The target is Tubulin-specific chaperone A, from Pancrustacea.

Target sequence: MADPRIKQLRIKTGILKRTYKEKISYEKEAEQIQEKIRKMQEEGQEVYYIKKQDQLLQETQNVIPDTQKRLNAAYHDLKTLVETETELEEAEEYLAAKAVIEESASHITA

Starting antibody Fv, with each chain numbered sequentially: VH: QITLKESGPTLVKPTQTLTLTCTFSGFSLFASHVEISWIRQPPGKALEWLASIDHDGDTENNPSLKSRLTVTKDTSKNQVVLTMTNMDPVDTATYYCARSDFRYGQGGLFKVWGQGTLVTVSS VL: DIQMTQSPSSLSTSVGDRVTITCRASQGILDKLAWYQQKPGKAPKLLIYAASKLASGVASRFSGSGSGTDFTFTISSLQPEDVATYFCQQYDYEPWTFGQGTKLEIK

This is the structural model for those sequences.
């Protein structure tokens, strides 16, 4: 009979990995927009176009709190499973879970 | 208006490699929250997500098909390309490309689809 | 993978009738559930997302409810143009997975 804990490891690892990728993408997009605004200001571009970029930046930044909340929850959910199910420590799914936990740990805020 | 259209061969022999192109307009893959996915539907059966690609060229493949699938993009041509190796008659399906926006937890929500292209795998 | 199971597989009913289709996920997916309409020879069209939110331009006779594992799609009063196959799809966890569909016909 398939071990349901192995299935849960796969699923929770996938959720953490996806949510982590989403946050990194938003942070990267925000940085790119900020740099574009800086260049537009240095070039003396019209205020209208700079304001449009600032609106895009705000939209991107507004997504981050929701994504952070989801990331924190996914991290702790998977971490709890890994800490509870040490009997599985040699399984590929367990090792993959630990790897994603380590990769995302520095981005966890609560 | 956002549009997607699939193009490629409609008949492929077993063991051959399928190459399909998704051509899109009305949006840019430079936006880091947009993904293009490939999804197939065998006749009379459920849809199956195959793979996705984002603006960085990062891909995710359905694990059940992982080694057979390659997705690439050509941003200058507004194209995403699916390559699927070692085709078999069970791979006969209508193949779709679809667009999602993963902001606010909406990754995997396919709001815009191409018309689909039927690919038949037969000797 | 998260399995999505729809019921019934087909349904034949009359114009004006209330239609109910169910979808069950093999594990909790919060409200990350979409419903699509697909007419013969056409791509799927998104109707409902987040279990209960109507997609832009979709008629108000369509609705959805549920959370966790059990979800329901309803057409309050069936119209002739609603003849189609309806699919649920989860978007909580990759791979994104779809129900097998419910074929809706008019008597």
């Amino acid at each position: 009979m398939a071990d349901p804990r192995i299935k849960q490891l796969r699923i929770k690892t996938g959720i953490l990995k996806r949510t982590y990728k989403e946050k990194i993408s938003y942070e990267k997009e925000a940085e790119q927009i900020q740099e574009k605004i800086r260049k537009m200001q240095e070039e003396g571009q019209e205020v209208y176009y700079i304001k449009k970029q600032d609106q895009l930046l705000q939209e991107t930044q507004n997504v981050i709190p929701d994504t952070q909340k989801r990331l924190n929850a996914a991290y702790h959910d998977l971490k709890t499973l890994v800490e509870t199910e040490t009997e599985l420590e040699e399984a590929e799914e367990y090792l993959a879970a630990k790897a994603v936990i380590e990769e995302s740990a520095s981005h966890i805020t609560a | 208006q956002i549009t997607l259209k699939e193009s490629g061969p409609t008949l492929v022999k077993p063991t051959q490699t399928l190459t399909l192109t998704c051509t899109f307009s009305g949006f840019s893959l430079f936006a880091s929250h947009v993904e293009i996915s490939w999804i197939r539907q065998p006749p009379g059966k459920a849809l199956e997500w195959l793979a996705s690609i984002d603006h960085d060229g990062d891909t995710e493949n359905n694990p059940s098909l992982k080694s057979r699938l390659t997705v690439t993009k050509d941003t200058s041509k507004n194209q995403v390309v699916l390559t699927m190796t070692n085709m078999d008659p069970v791979d006969t399906a209508t193949y779709y490309c679809a667009r999602s926006d993963f902001r606010y937890g909406q990754g995997g929500l396919f709001k815009v689809w191409g018309q689909g292209t039927l690919v038949t795998v037969s000797s | 993978d998260i399995q999505m199971t729809q019921s019934p597989s087909s349904l034949s009913t009359s114009v004006g009738d209330r239609v109910t289709i169910t979808c069950r996920a093999s594990q909790g997916i919060l409200d990350k559930l979409a419903w699509y309409q697909q007419k013969p020879g056409k791509a799927p069209k998104l109707l409902i997302y987040a279990a209960s939110k109507l997609a832009s331009g979709v008629a108000s006779r369509f609705s959805g409810s549920g959370s966790g594992t059990d979800f329901t799609f309803t057409i309050s009063s069936l119209q002739p143009e609603d003849v189609a196959t309806y699919f649920c799809q989860q978007y909580d966890y990759e791979p994104w997975t779809f129900g097998q569909g419910t074929k809706l016909e008019i008597k």

All structures and outcomes here are a model's predictions, plausible but not checked by experiment.

Problem: Heavy-chain Phe102, in CDR-H3, lies against target Glu22 and Tyr26 and makes a backbone hydrogen bond to the latter. What does the mutation Phe102 to Ser do?

Solution: Predicted affinity increases greatly, and this candidate becomes the working design. Ser102 hydrogen-bonds to Tyr26, and neighbouring contacts shift: heavy-chain Ser32 now meets that tyrosine, while heavy-chain Asp56 replaces heavy-chain Glu35 in a salt bridge with target Lys21. Removing the bulky ring probably lets the loops settle against the helix.

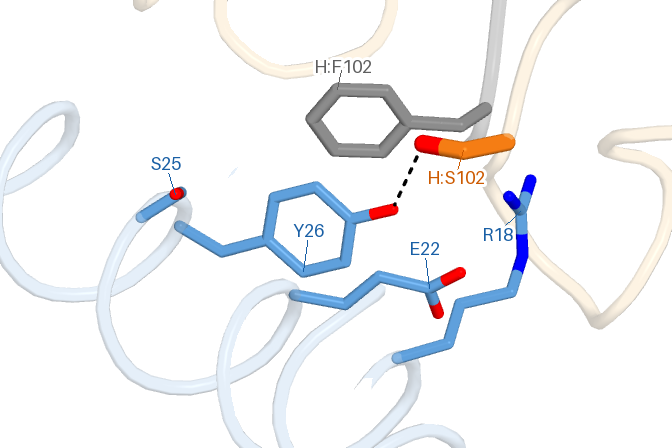
Heavy-chain Phe102 to Ser, with the old side chain gray, the new one orange, and target Arg18, Glu22, Ser25 and Tyr26 blue. Dashes in these pictures mark polar contacts in a single prediction; a bond that most other predictions lack is treated as absent in the text.

Problem: Heavy-chain Gly107, also in CDR-H3, only grazes target Arg18. How does Gly107 to Ala fare?

Solution: The candidate is predicted to bind better, so the mutation is kept. Alanine's contact with Arg18 is just as marginal, which leaves the gain unexplained by contacts. It may steady the loop, since alanine allows fewer backbone conformations than glycine.

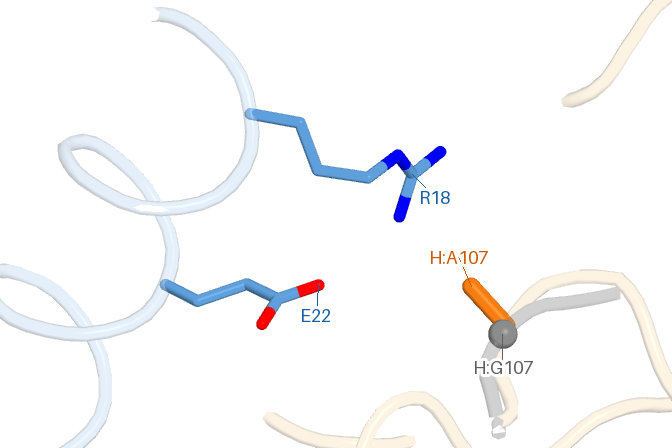
Heavy-chain Gly107 to Ala, beside target Arg18 and Glu22.

Problem: Heavy-chain Tyr104 in CDR-H3 rests on target Val63 and Asp66. What follows from Tyr104 to Gly?

Solution: This mutation is expected to reduce affinity sharply, and Tyr104 stays. The model cannot place the antibody reliably, so there are no new contacts to read. Glycine probably both removes a packing surface and loosens the loop.

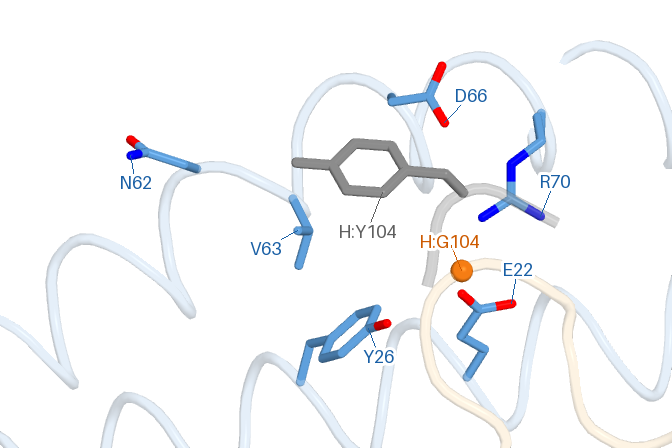
Heavy-chain Tyr104 to Gly, with target residues including Asn62, Val63, Asp66 and Arg70.

Problem: Heavy-chain Ser102 hydrogen-bonds to target Tyr26. With heavy-chain Ala107 now present, what does Ser102 to Phe do?

Solution: The candidate is a much poorer predicted binder, and serine is retained. No dependable binding arrangement emerges, consistent with the idea that the large, rigid ring fits badly here.

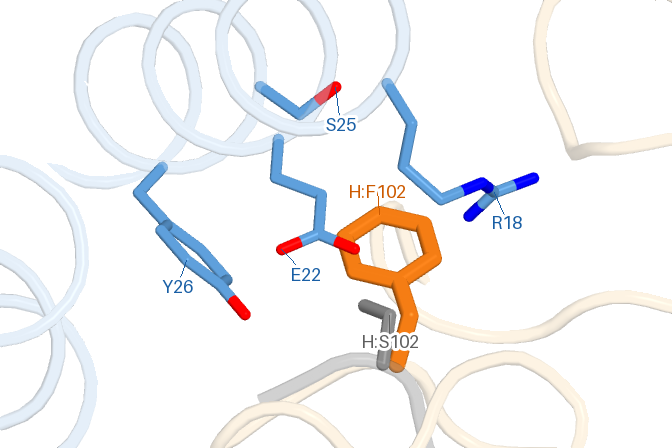
Heavy-chain Ser102 to Phe, near target Arg18, Glu22, Ser25 and Tyr26.

Problem: Heavy-chain Asp54 in CDR-H2 forms a salt bridge with target Lys21. What is the effect of Asp54 to Gly?

Solution: Predicted affinity is about the same, and the working design keeps Asp54. Glycine makes no lasting contact with the target, but heavy-chain Asp58 comes up against Lys21. That nearby acid may make the original salt bridge dispensable.

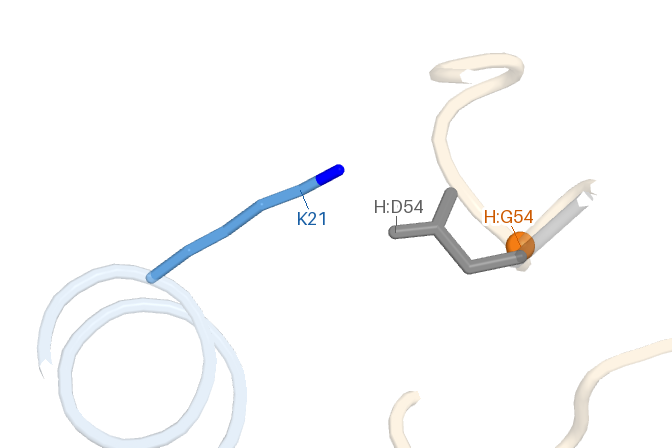
Heavy-chain Asp54 to Gly, beside target Lys21.

Problem: Light-chain Asp92, in CDR-L3, has no consistent contact with the target. What happens with Asp92 to Tyr?

Solution: The mutation is expected to enhance affinity and joins the working design. Tyr92 lies against target Ile15, and covering this hydrophobic side chain, a job ill suited to aspartate, is the likely benefit. Elsewhere, light-chain Tyr93 gains a hydrogen bond to the backbone of target Arg10, while light-chain Trp96 loses contact with target Arg18.

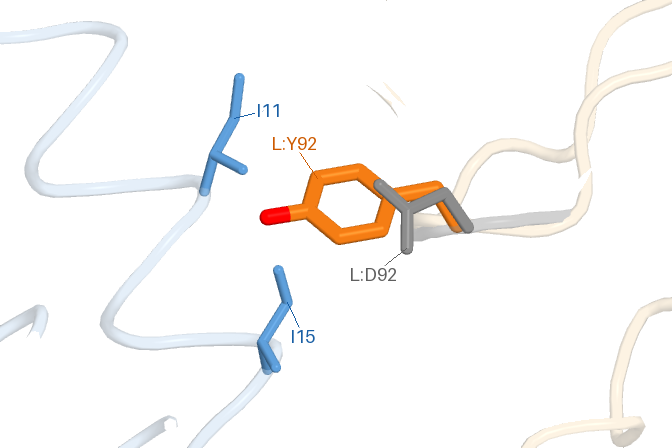
Light-chain Asp92 to Tyr, with target Ile11 and Ile15.

Problem: Besides that bond to target Arg10, light-chain Tyr93 touches target Ile11 and Gly14. How does Tyr93 to Met compare?

Solution: The candidate is predicted to bind about equally well and is not adopted. Methionine loses the hydrogen bond, keeps both other contacts and adds target Ile15, while heavy-chain Ala107 settles against target Arg18. The extra packing may offset the lost bond, or the bond may be worth little.

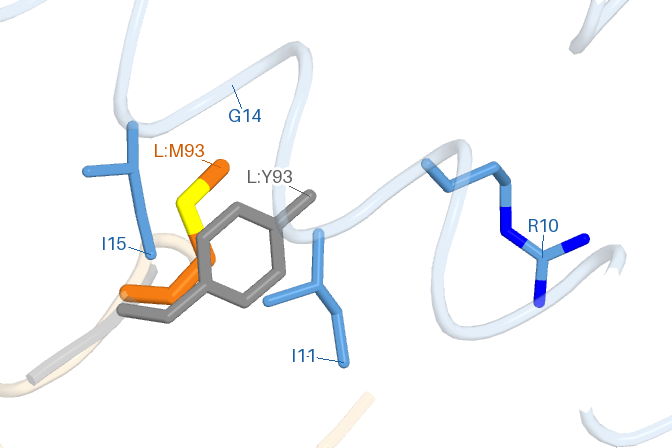
Light-chain Tyr93 to Met, among target Arg10, Ile11, Gly14 and Ile15.

Problem: Heavy-chain Ser102 offers target Tyr26 a hydrogen bond. What comes of Ser102 to Ile?

Solution: Predicted affinity hardly changes, so serine remains. Isoleucine trades the bond for packing against target Glu22, and among other shifts, heavy-chain Arg103 loses its backbone hydrogen bond to Tyr26. Serine's bond thus seems optional, and phenylalanine's drawback is more likely its size and shape than its hydrophobicity.

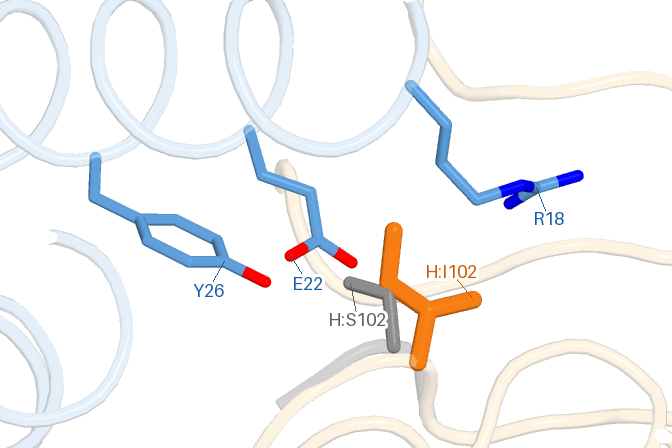
Heavy-chain Ser102 to Ile, near target Arg18, Glu22 and Tyr26.

Problem: Heavy-chain Arg103 in CDR-H3 lies against target Tyr26 and Val63, with a backbone hydrogen bond to Tyr26. What does Arg103 to Ala do?

Solution: Predicted affinity decreases steeply, and the candidate is set aside. Alanine still touches Val63 but loses both interactions with Tyr26. A methyl group is probably too short to span the two target residues.

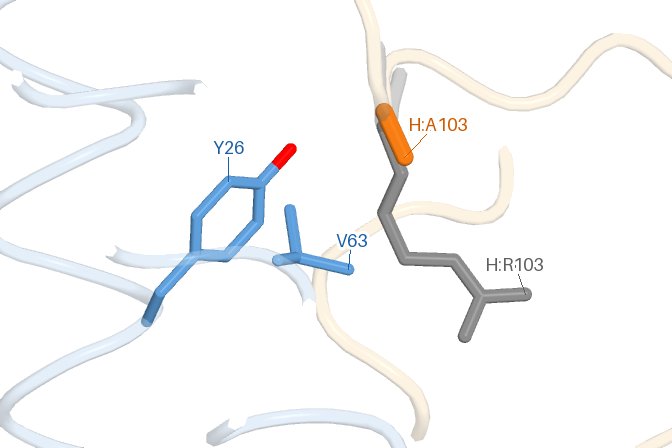
Heavy-chain Arg103 to Ala, with target Tyr26 and Val63.

Problem: Light-chain Glu94 in CDR-L3 makes a salt bridge with target Arg18. How does Glu94 to Asp turn out?

Solution: This candidate is predicted to bind worse, so glutamate stays. Aspartate only brushes Arg18, and the salt bridge is gone. The charge is the same, but a side chain one carbon shorter apparently cannot bring it close enough.

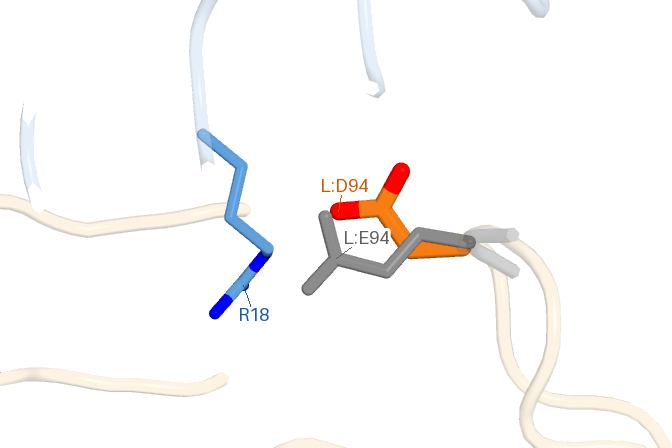
Light-chain Glu94 to Asp, beside target Arg18.

Problem: Heavy-chain Glu35 in CDR-H1 also forms a salt bridge with target Arg18, while sitting near the like charge of target Glu22. What results from Glu35 to Arg?

Solution: The mutation is expected to reduce affinity greatly and is dropped. Arg35 makes only glancing contact with Glu22, the bridge to Arg18 disappears, and heavy-chain Ser32 loses its packing and backbone hydrogen bond with target Glu29. Pairing with Arg18 seems to matter more than relieving repulsion from Glu22.

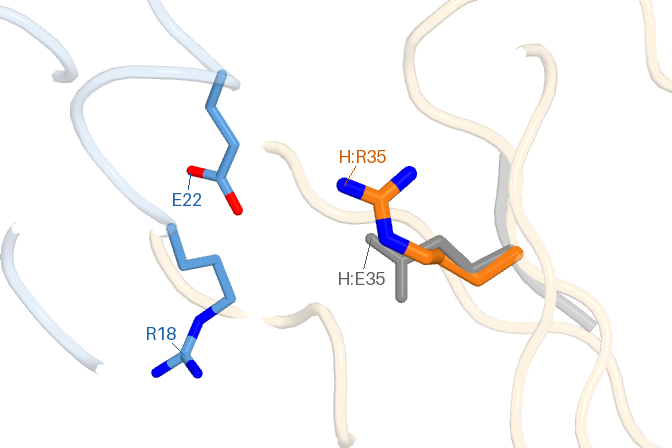
Heavy-chain Glu35 to Arg, with target Arg18 and Glu22.

Problem: Heavy-chain Arg103 spans target Tyr26 and Val63, and its backbone bonds to Tyr26. What about Arg103 to Lys?

Solution: The result is a far poorer predicted binder, and arginine is retained. Lysine preserves the charge, the backbone bond and the Val63 contact, but like alanine it no longer packs against Tyr26. That shared loss suggests the packing is what counts, perhaps because arginine's flat guanidinium group suits an aromatic ring.

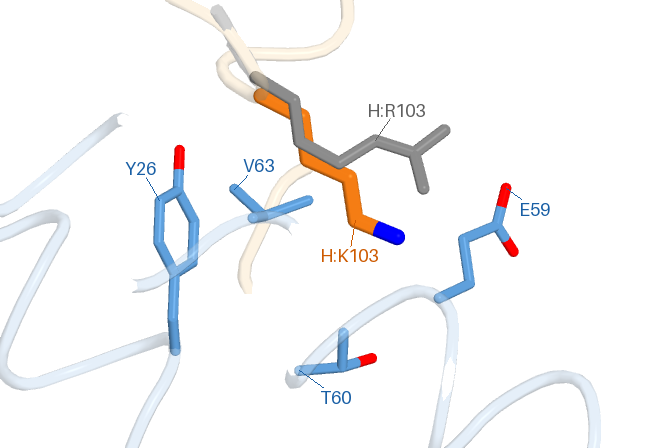
Heavy-chain Arg103 to Lys, among target Tyr26, Glu59, Thr60 and Val63.

Problem: Light-chain Tyr93 contacts target Ile11 and Gly14 and hydrogen-bonds to the backbone of target Arg10. What is the effect of Tyr93 to Ala?

Solution: Predicted affinity increases, and the mutation enters the working design. Alanine gives up those contacts and rests on target Ile15, while heavy-chain Ala107 packs against target Arg18. Methionine made both these gains without benefit, so they cannot be the whole explanation. A small side chain may let CDR-L3 sit more comfortably against the helix.

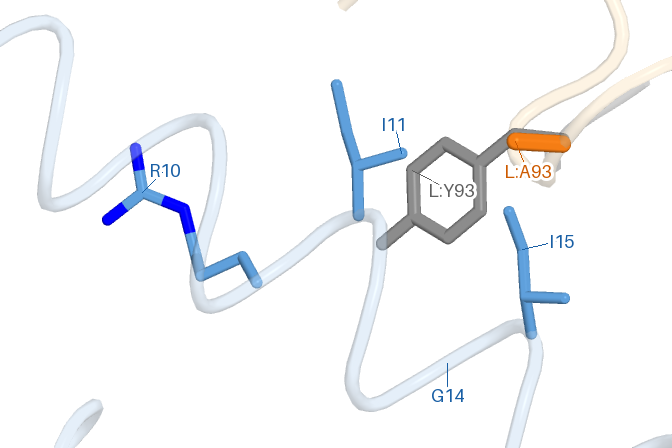
Light-chain Tyr93 to Ala, among target Arg10, Ile11, Gly14 and Ile15.

Problem: Heavy-chain Ala31 in CDR-H1 scarcely reaches target Glu29. How does Ala31 to Arg fare?

Solution: Affinity is expected to stay much the same, and Ala31 is kept. Arginine lies along Glu29 and forms salt bridges with it and with target Glu59. The cost of shedding water and immobilizing a long side chain may cancel their attraction.

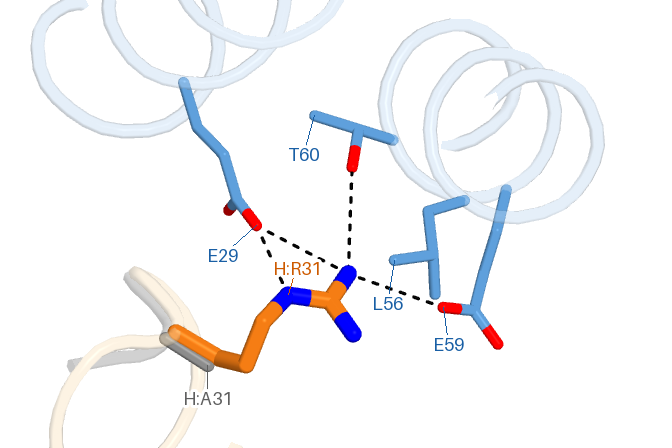
Heavy-chain Ala31 to Arg, near target Glu29, Leu56, Glu59 and Thr60.

Problem: Heavy-chain Tyr104 sits against target Val63 and Asp66. What does Tyr104 to His do?

Solution: The candidate is a comparable predicted binder, leaving the working design unchanged. Histidine keeps both contacts and adds a hydrogen bond to Asp66. Set beside the glycine result, this suggests that the position needs a packing surface, which either ring supplies.

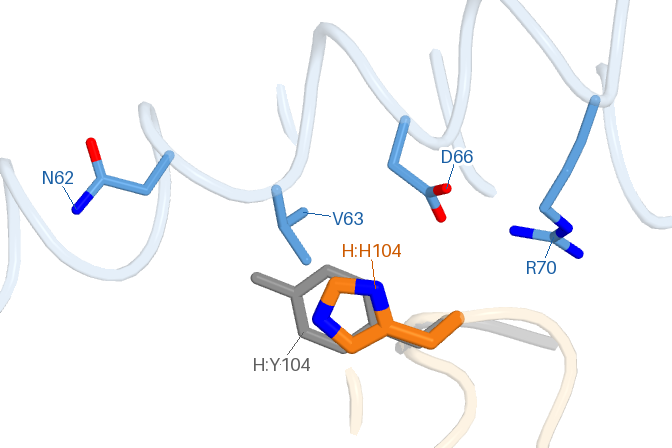
Heavy-chain Tyr104 to His, with target Asn62, Val63, Asp66 and Arg70.

The best design of the series carries heavy-chain Phe102 to Ser and Gly107 to Ala, with light-chain Asp92 to Tyr and Tyr93 to Ala. It is predicted to bind far better than the starting antibody, and its interface is modelled with confidence.

Final sequence: VH: QITLKESGPTLVKPTQTLTLTCTFSGFSLFASHVEISWIRQPPGKALEWLASIDHDGDTENNPSLKSRLTVTKDTSKNQVVLTMTNMDPVDTATYYCARSDSRYGQAGLFKVWGQGTLVTVSS VL: DIQMTQSPSSLSTSVGDRVTITCRASQGILDKLAWYQQKPGKAPKLLIYAASKLASGVASRFSGSGSGTDFTFTISSLQPEDVATYFCQQYYAEPWTFGQGTKLEIK

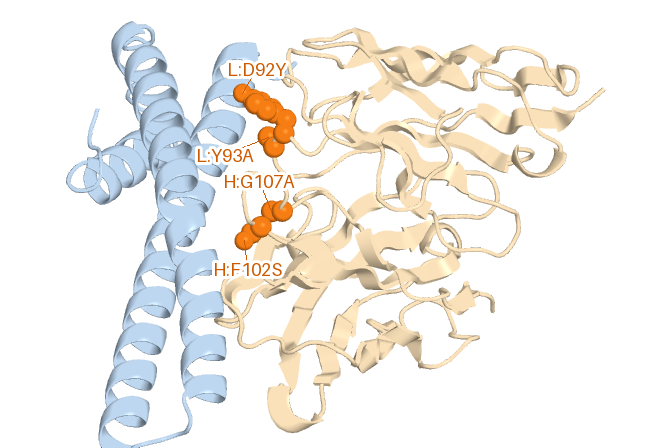
The whole final complex, with the target pale blue, the antibody pale orange and the side chains that differ from the start as orange spheres.

On this helical target, the predictions favor a CDR-H3 that covers target Tyr26, Val63 and Asp66, using arginine at heavy-chain 103 and a ring, tyrosine or histidine, at heavy-chain 104. They favor glutamates at heavy-chain 35 and light-chain 94 to pair with target Arg18, with alanine nearby at heavy-chain 107. Target Ile15 is best met by tyrosine at light-chain 92 beside a small alanine at light-chain 93. Heavy-chain 102 accepts serine or isoleucine, while salt bridges from heavy-chain 31 and 54 make little predicted difference.

The predictions argue against phenylalanine at heavy-chain 102, lysine or alanine at heavy-chain 103, and glycine at heavy-chain 104. Around target Arg18, they disfavor shortening the acid at light-chain 94 or reversing the charge at heavy-chain 35.